# Designing an antibody Fv against FlbT

The target is the putative flagellum biosynthesis repressor protein FlbT, from Alphaproteobacteria: MPLKLTLRRNEKILIGNAVLQNGDAKSEFVVLNHVPVLREKDMMTEEQADTVAKKIYYTILNMYVSPEQERSFHNFYFLLLKQMLVMPLGDEGLDLMMETSEHIIAGDHYKALKSCKKLIDYEAEVLSHGE

The starting Fv, numbered sequentially along each chain, is: VH: DVQLQESGPSLVKPSQTLSLTCSVTGDSVSNRIWSWIRKFPGNRLEYMGYVFSLIFPAYNPSLKSRISITRDTSKNQYYLDLNSVTTEDTATYYCANGASGYWGQGTLVTVSA VL: DIVLTQSPATLSVTPGNSVSLSCRASQSVLDSLHWYQQKSHESPRLLIKYADELESGIPSRFRGRGRGTRFRLSINSVETEDFGMYFCQQSATLHPTFGGGTKLEIK

Predicted structure:
């Protein structure tokens, strides 16, 4: 249960509903109870979510940090998934979409975020081939 | 029982910033999605935006260049700042808890020279 | 943004009769469609959430139905306290929107 965290100098982190910024030195501490934890590198703003896969990622972030509105976010996720399914995806893209959906169904939003990062990378690769 | 109360000025001059406070009792501002909604003369409702956490606000695209929604967990309040107001921003402003059905009573703000 | 079109704009009814109000979305919102009532000088009141779920404390004469792009709010045996504005609202995207409203008035 306890989560040990090491923060770099000036690193931002979301713990529960609080955004913390570390001071000028490396810090270690333990989170004693279950709360959402999100490192700065895993954060995304609405403005940054400018592709379908990134919008999916942003939606999962909202599920992770705001579980009380989850039903509307699941509906939005489903609508975005439909948008992505009409793209000419290969087997890898479909597998990543399935993996992400399985984690969401299991309620493991942190794992869903991790698999969705791979989906973002895959989307970028597909788009860069300019087809 | 959750209660919301808007507070702030009832009159703001054009080009100034409209700043409103929503005080929440019966729940923490950290536990829910908190929104600002306004009703114009003529009964049109506009969803202005909401905040999940300090990092994840979402704003109506038509307001995005001049709106900010923030919160202060120590005071259990959340805030609306609307910059560069015009007479077209005259409306009754409501704070609300998403689609949960908790609304403040509303505060009329008039933008006039 | 998703546009919600409510019809009719005004509906005149004699108390005791039943009515049905329409809300149409420009694209699917699945079941993320909610209904509010607003009377003069009051805050909006949530009636129906997620298309058909009656909010606690709301009379059973109110009923919602629909999915996707077409939704209806029915009021069986309208009472004098039911007159006012009715709005639909979608929450299927990051930018929720309201319909233009239907005014329910005494005939």
């Amino acid at each position: 249960m306890p989560l040990k965290l090491t923060l770099r100098r000036n690193e931002k982190i979301l713990i529960g509903n609080a955004v913390l910024q570390n001071g000028d030195a490396k810090s270690e501490f333990v989170v004693l109870n279950h709360v959402p934890v999100l490192r700065e590198k895993d954060m995304m703003t609405e403005e940054q979510a400018d592709t379908v896969a990134k919008k999916i990622y942003y939606t999962i972030l909202n599920m992770y940090v705001s579980p009380e509105q989850e039903r509307s976010f699941h509906n939005f996720y489903f609508l975005l998934l439909k948008q992505m399914l009409v793209m000419p995806l290969g087997d890898e893209g479909l597998d990543l979409m399935m993996e992400t959906s399985e984690h969401i169904i299991a309620g493991d939003h942190y794992k869903a975020l991790k698999s969705c990062k791979k989906l973002i990378d895959y989307e970028a690769e597909v788009l860069s081939h300019g087809e | 029982d959750v209660q919301l109360q808007e507070s702030g000025p009832s009159l703001v001059k054009p080009s100034q910033t409209l700043s409103l406070t929503c005080s929440v009792t019966g729940d923490s501002v950290s536990n829910r999605i908190w929104s600002w909604i306004r009703k114009f003369p003529g009964n049109r409702l506009e969803y202005m935006g909401y905040v999940f956490s300090l990092i994840f606000p979402a704003y109506n695209p038509s307001l995005k260049s001049r709106i900010s929604i923030t919160r202060d967990t120590s005071k259990n309040q959340y805030y609306l700042d609307l910059n560069s107001v015009t007479t077209e921003d005259t409306a009754t402003y409501y704070c609300a808890n998403g689609a949960s059905g908790y609304w403040g009573q509303g505060t009329l703000v008039t933008v006039s020279a | 943004d998703i546009v919600l079109t409510q019809s009719p704009a005004t509906l005149s009814v004699t108390p005791g009769n039943s009515v049905s109000l329409s809300c149409r979305a420009s694209q699917s919102v699945l079941d993320s469609l909610h209904w509010y009532q607003q009377k003069s000088h009051e805050s909006p009141r949530l009636l129906i959430k997620y298309a058909d779920e009656l909010e606690s404390g709301i009379p059973s004469r109110f009923r919602g139905r629909g999915r996707g792009t077409r939704f209806r709010l029915s009021i069986n045996s309208v009472e004098t306290e039911d007159f006012g504005m009715y709005f639909c609202q979608q929450s299927a995207t990051l930018h929720p929107t309201f319909g233009g409203g239907t005014k329910l008035e005494i005939k």

Every structure and binding outcome here is computed, and none is measured.

## Loops of both chains

Is heavy-chain L54→Y / light-chain A92→V / light-chain P96→Y likely to harm binding? Yes, it is predicted to be harmful, so the starting design remains the template, the best design so far. Originally L54 only grazes target V19, A92 grazes target F76 and L79, and P96 has no consistent contact. The candidate cannot be placed reliably on the target. All the new side chains are larger, so crowding is plausible, but we cannot single one out.

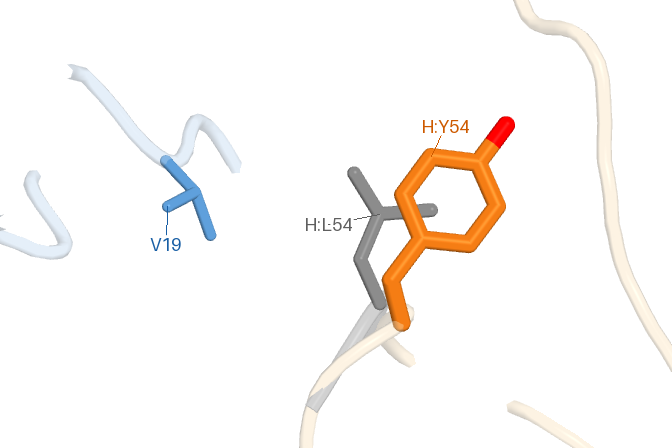
Heavy-chain L54→Y near target V19, with the old side chain gray, the new one orange and target residues blue. The close-ups each come from a single predicted structure, whose polar contacts are dashed; the text counts only contacts that most of the models share.

What does heavy-chain I33→P / I55→P / A58→S do to the predicted strength of the complex? It strengthens it, and this candidate becomes the template. P33 keeps isoleucine's contact with target Q69 but loses F73, while P55 gives up target L14, V19 and M43. In return, the S58 hydroxyl hydrogen-bonds to target E46, which alanine only brushed, and light-chain L94 gains packing against E46 too. That bond, or loops stiffened by proline, may outweigh the lost packing.

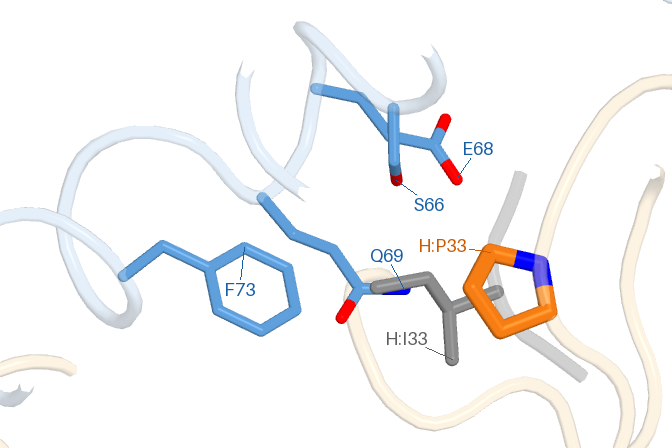
Heavy-chain I33→P with target S66, E68, Q69 and F73.

## Around the target's aromatic residues

Is predicted binding diminished in the light-chain L30→F / T93→N candidate? Yes, and the template stays. F30 lies against target N75, F78 and L79, as leucine does, and N93 keeps threonine's contact with target F76. Heavy-chain L54 even gains target L61, so the contacts do not explain the decline. Perhaps the rigid ring fits less well, or the more polar asparagine is a poorer neighbor for F76.

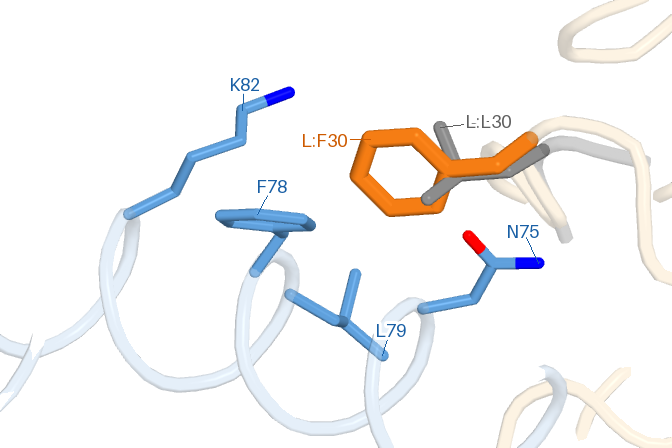
Light-chain L30→F with target N75, F78, L79 and K82.

Would the prediction for heavy-chain Y50→F / light-chain L94→Q be beneficial, detrimental or neutral? Strongly detrimental, and both substitutions are dropped. In the template, Y50 lightly touches target Y58 and N62, and L94 rests against target E46, Y58 and F76. The candidate has no dependable binding pose. Putting a polar amide between aromatic rings is the likelier cost, although the missing tyrosine hydroxyl could matter too.

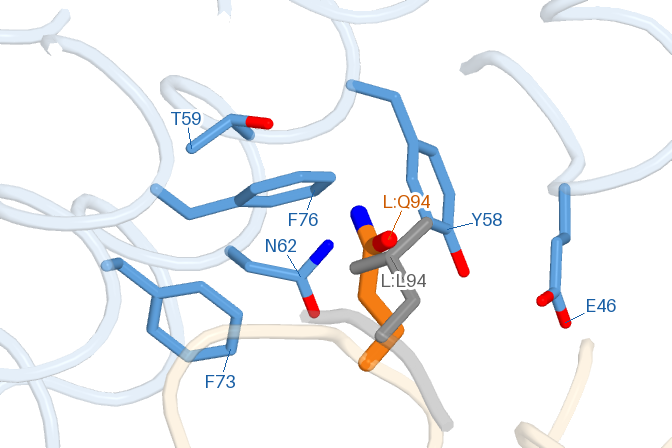
Light-chain L94→Q with target E46, Y58, T59, N62, F73 and F76.

Does light-chain S32→R / S91→A reduce predicted affinity? Yes, it seems to fall sharply, and the template is unchanged. S32 hydrogen-bonds to target N75 and S91 to target S72, whereas the candidate yields no trustworthy complex. Alanine has no hydroxyl to offer, and arginine may be too long for a site that serine can already reach.

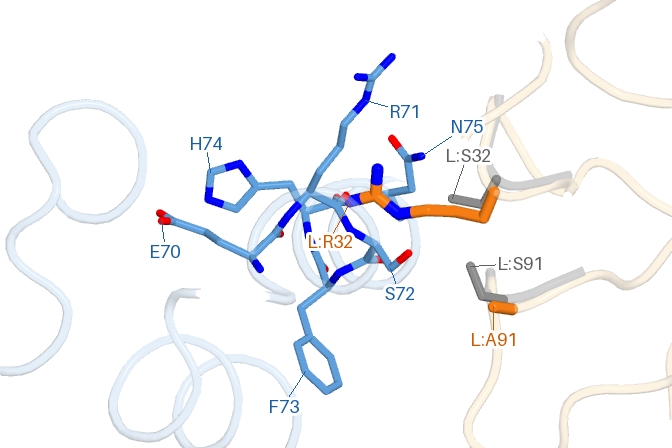
Light-chain S32→R / S91→A, laid onto the earlier design's pose, with target E70, R71, S72, F73, H74 and N75.

## The heavy-chain H1 and H2 loops

Is heavy-chain S30→T / P57→I likely to harm binding? No, it is predicted to help, and it gives us a new template. T30 brushes target N17 just as serine does, and I57 lightly touches target E46 and Y58, where proline had no lasting contact. The clearer changes are next door: heavy-chain P55 now meets target T45, and heavy-chain F56 gains packing on target L61 and N62. Removing the proline at 57 may let the loop settle closer, though neither substitution is tested alone.

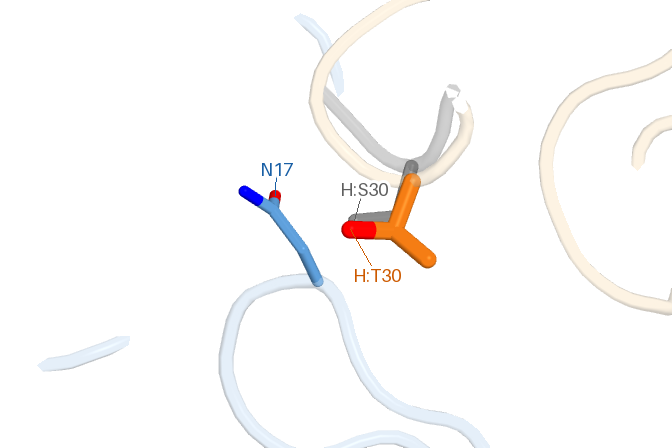
Heavy-chain S30→T beside target N17.

What does heavy-chain R32→Y / F52→R / S53→N do to the modelled strength of the complex? Nothing notable, so we keep the template. Y32 still touches target E68 but cannot form arginine's salt bridge. R52 supplies a bridge to E68 instead, and trades phenylalanine's packing on target V65 for hydrogen bonds to N17, S66 and the V65 backbone. N53 bonds to the backbone of target N17, where serine made only slight contact. Why is there no gain? Polar groups must shed water to pair up, so the new bonds may merely repay what is lost.

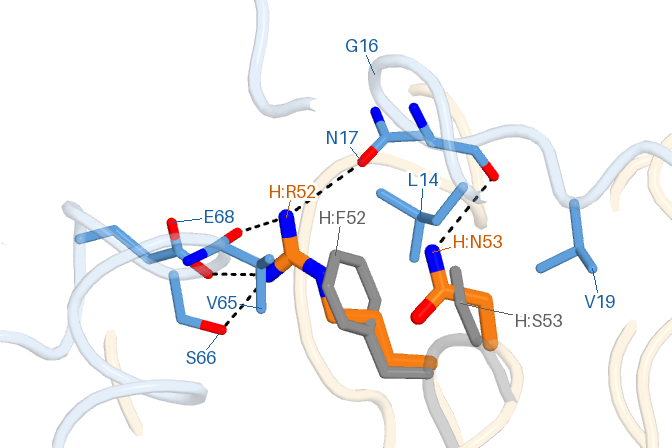
Heavy-chain F52→R / S53→N with target L14, G16, N17, V19, V65, S66 and E68.

Is predicted binding diminished with heavy-chain F56→H / light-chain L30→M? Yes, and neither is carried forward. F56 sits against target Y58, L61, N62 and V65, which the smaller, more polar histidine only skims. M30 keeps target N75 and F78 but loses L79. Heavy-chain F52 picks up target S66, apparently too little to offset looser hydrophobic packing at both sites.

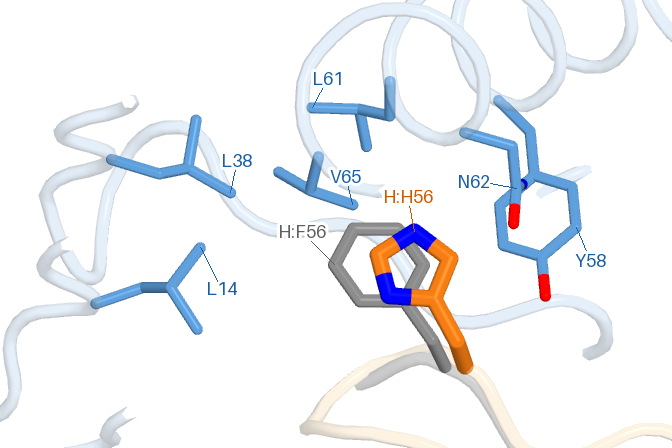
Heavy-chain F56→H with target L14, L38, Y58, L61, N62 and V65.

## The light chain along the helix from R71 to L79

Is light-chain L30→I / A92→V predicted to be beneficial, detrimental or neutral? Beneficial, and this candidate takes over as the template. I30 preserves leucine's contacts with target N75, F78 and L79. V92 packs against target N75, F76 and L79, where alanine scarcely reached the last two, and light-chain S32 gains a hydrogen bond to target S72. Valine plausibly fills a small gap. Recall that A92→V was also in the first candidate, which fared worse: a group's result is no verdict on each member.

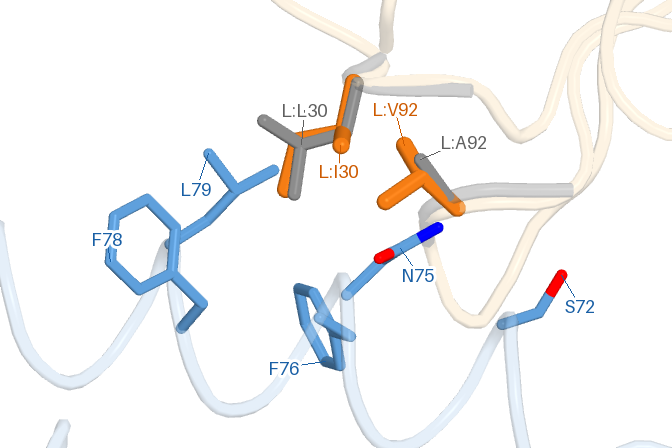
Light-chain L30→I / A92→V with target S72, N75, F76, F78 and L79.

Does light-chain D31→S / Y50→W reduce the expected affinity? Yes, it seems to decrease, so the template holds. D31 forms a salt bridge with target R71 and a hydrogen bond with N75, while S31 makes neither. W50 keeps tyrosine's packing on R71 and adds target S72, but light-chain S32 loses its bond to S72 and light-chain V92 loses target F76. Other contacts shift in both directions. The lost charge pair is a likely cost, and the larger ring may also disturb its neighbors.

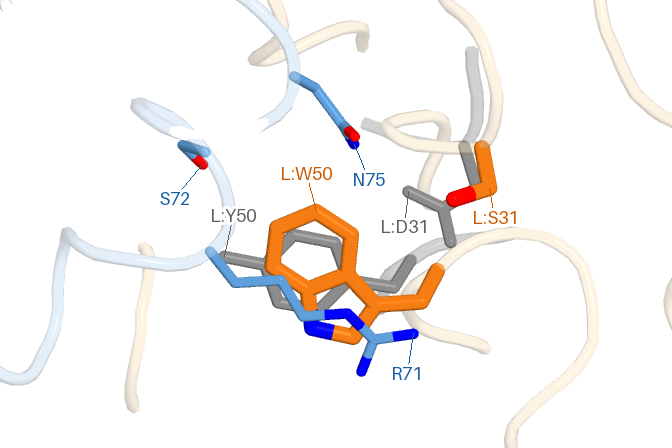
Light-chain Y50→W / D31→S with target R71, S72 and N75.

Is light-chain S32→L / S91→L likely to harm binding? Yes, the predicted harm is large, and both serines stay. S32 hydrogen-bonds to target S72 and N75, and S91 holds S72 through both side chain and backbone. With leucines there, no credible pose emerges. They probably crowd the helix while leaving its polar groups without partners.

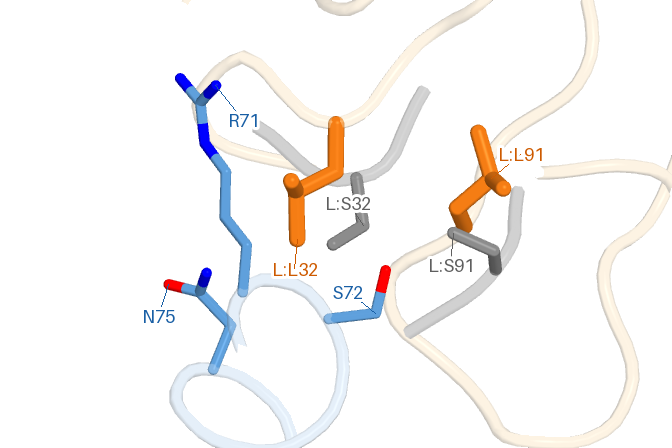
Light-chain S32→L / S91→L with target R71, S72 and N75.

## The H2 loop and light-chain polar contacts

What does heavy-chain F52→Y / light-chain E53→D do to the computed strength of the complex? Very little, and the template is retained. Y52 rests on target P67 instead of V65, and heavy-chain N31 loses a hydrogen bond to target N17. The shorter D53 preserves glutamate's salt bridge to target R71, suggesting that charge matters more than length there.

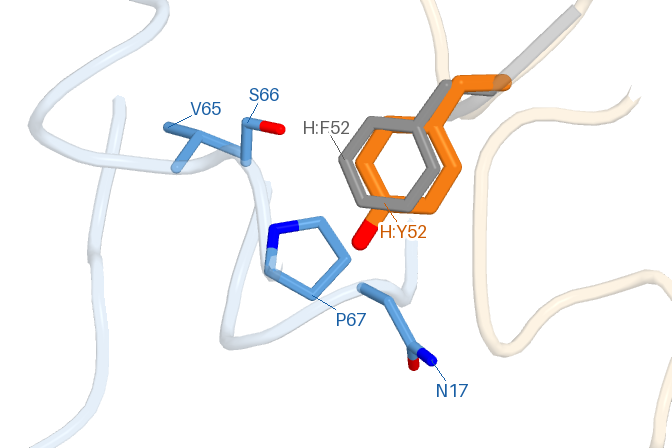
Heavy-chain F52→Y with target N17, V65, S66 and P67.

Is predicted binding diminished in the heavy-chain F52→I / P55→V candidate? Yes, and it is set aside. I52 only grazes the surface around target V65, where phenylalanine packs. V55 touches target V19 and M43, whereas proline lies along M43, M44 and T45. Despite some new packing elsewhere, heavy-chain S53 loses its bond to the target N17 backbone and light-chain V92 loses target F76. Isoleucine may lack the reach of phenylalanine, tyrosine or arginine, or the loop may shift without its proline.

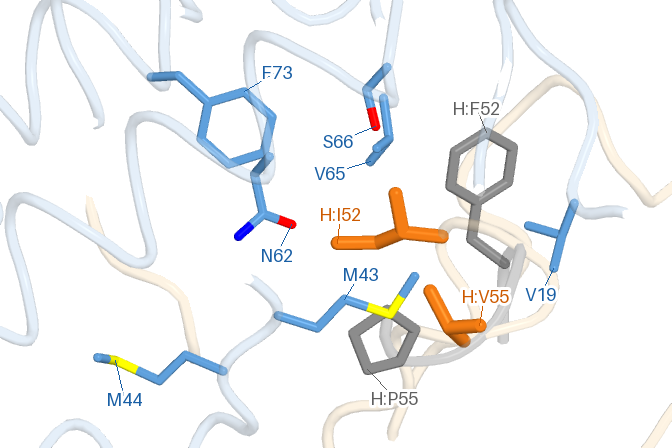
Heavy-chain F52→I / P55→V with target V19, M43, M44, N62, V65, S66 and F73.

Is heavy-chain F56→T / light-chain S32→H expected to be beneficial, detrimental or neutral? Severely detrimental, so the template stands. The candidate has no reliable pose to inspect. Threonine is probably too small to cover target Y58, L61, N62 and V65 as F56 does, and histidine may be too bulky to reproduce the bonds from S32 to target S72 and N75.

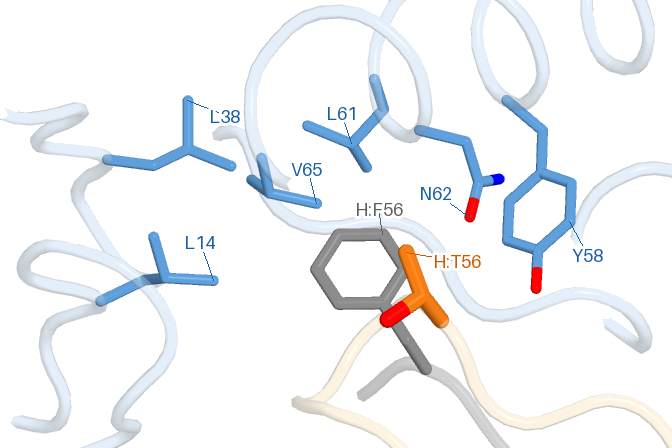
Heavy-chain F56→T with target L14, L38, Y58, L61, N62 and V65.

## What FlbT wants from a binder

The best design carries heavy-chain S30→T / I33→P / I55→P / P57→I / A58→S and light-chain L30→I / A92→V. It is predicted to bind far better than the start, with a confidently modelled interface.

Its sequence is: VH: DVQLQESGPSLVKPSQTLSLTCSVTGDSVTNRPWSWIRKFPGNRLEYMGYVFSLPFISYNPSLKSRISITRDTSKNQYYLDLNSVTTEDTATYYCANGASGYWGQGTLVTVSA VL: DIVLTQSPATLSVTPGNSVSLSCRASQSVIDSLHWYQQKSHESPRLLIKYADELESGIPSRFRGRGRGTRFRLSINSVETEDFGMYFCQQSVTLHPTFGGGTKLEIK

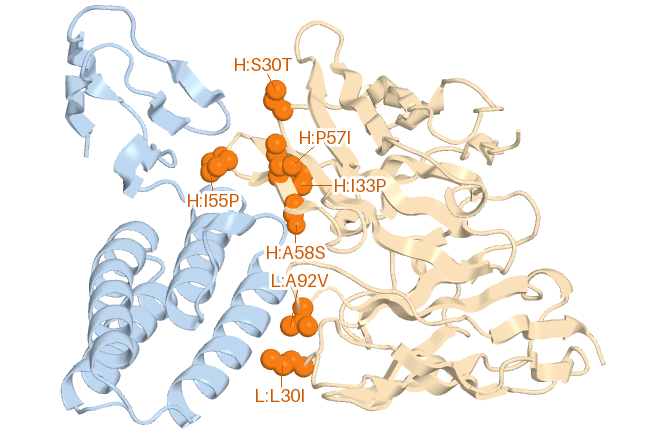
The final complex, with the target pale blue, the binder pale orange and side chains that differ from the start as orange spheres.

On the light chain, the predictions favor small hydroxyl side chains at 32 and 91, facing target S72 and N75, and acidic residues at 31 and 53 to pair with target R71. They also favor branched aliphatic residues, I30, V92 and L94, over the patch formed by target Y58, F76, F78 and L79.

On the heavy chain, they favor phenylalanine at 56 against target Y58, L61, N62 and V65, with P55 along target M43 to T45 and I57 beside it. Target E46 takes hydrogen bonds from heavy-chain S58 and light-chain H95. Target N17 bonds to heavy-chain T30, N31 and S53, and target E68 pairs with heavy-chain R32. Heavy-chain 52 seems to accept several large side chains.

Because substitutions always come in groups, the warnings are inferences. The predictions argue against bulk at light-chain 32, losing the hydroxyl at light-chain 91 or the charge at light-chain 31, and smaller or more polar replacements for heavy-chain F56 and light-chain L94.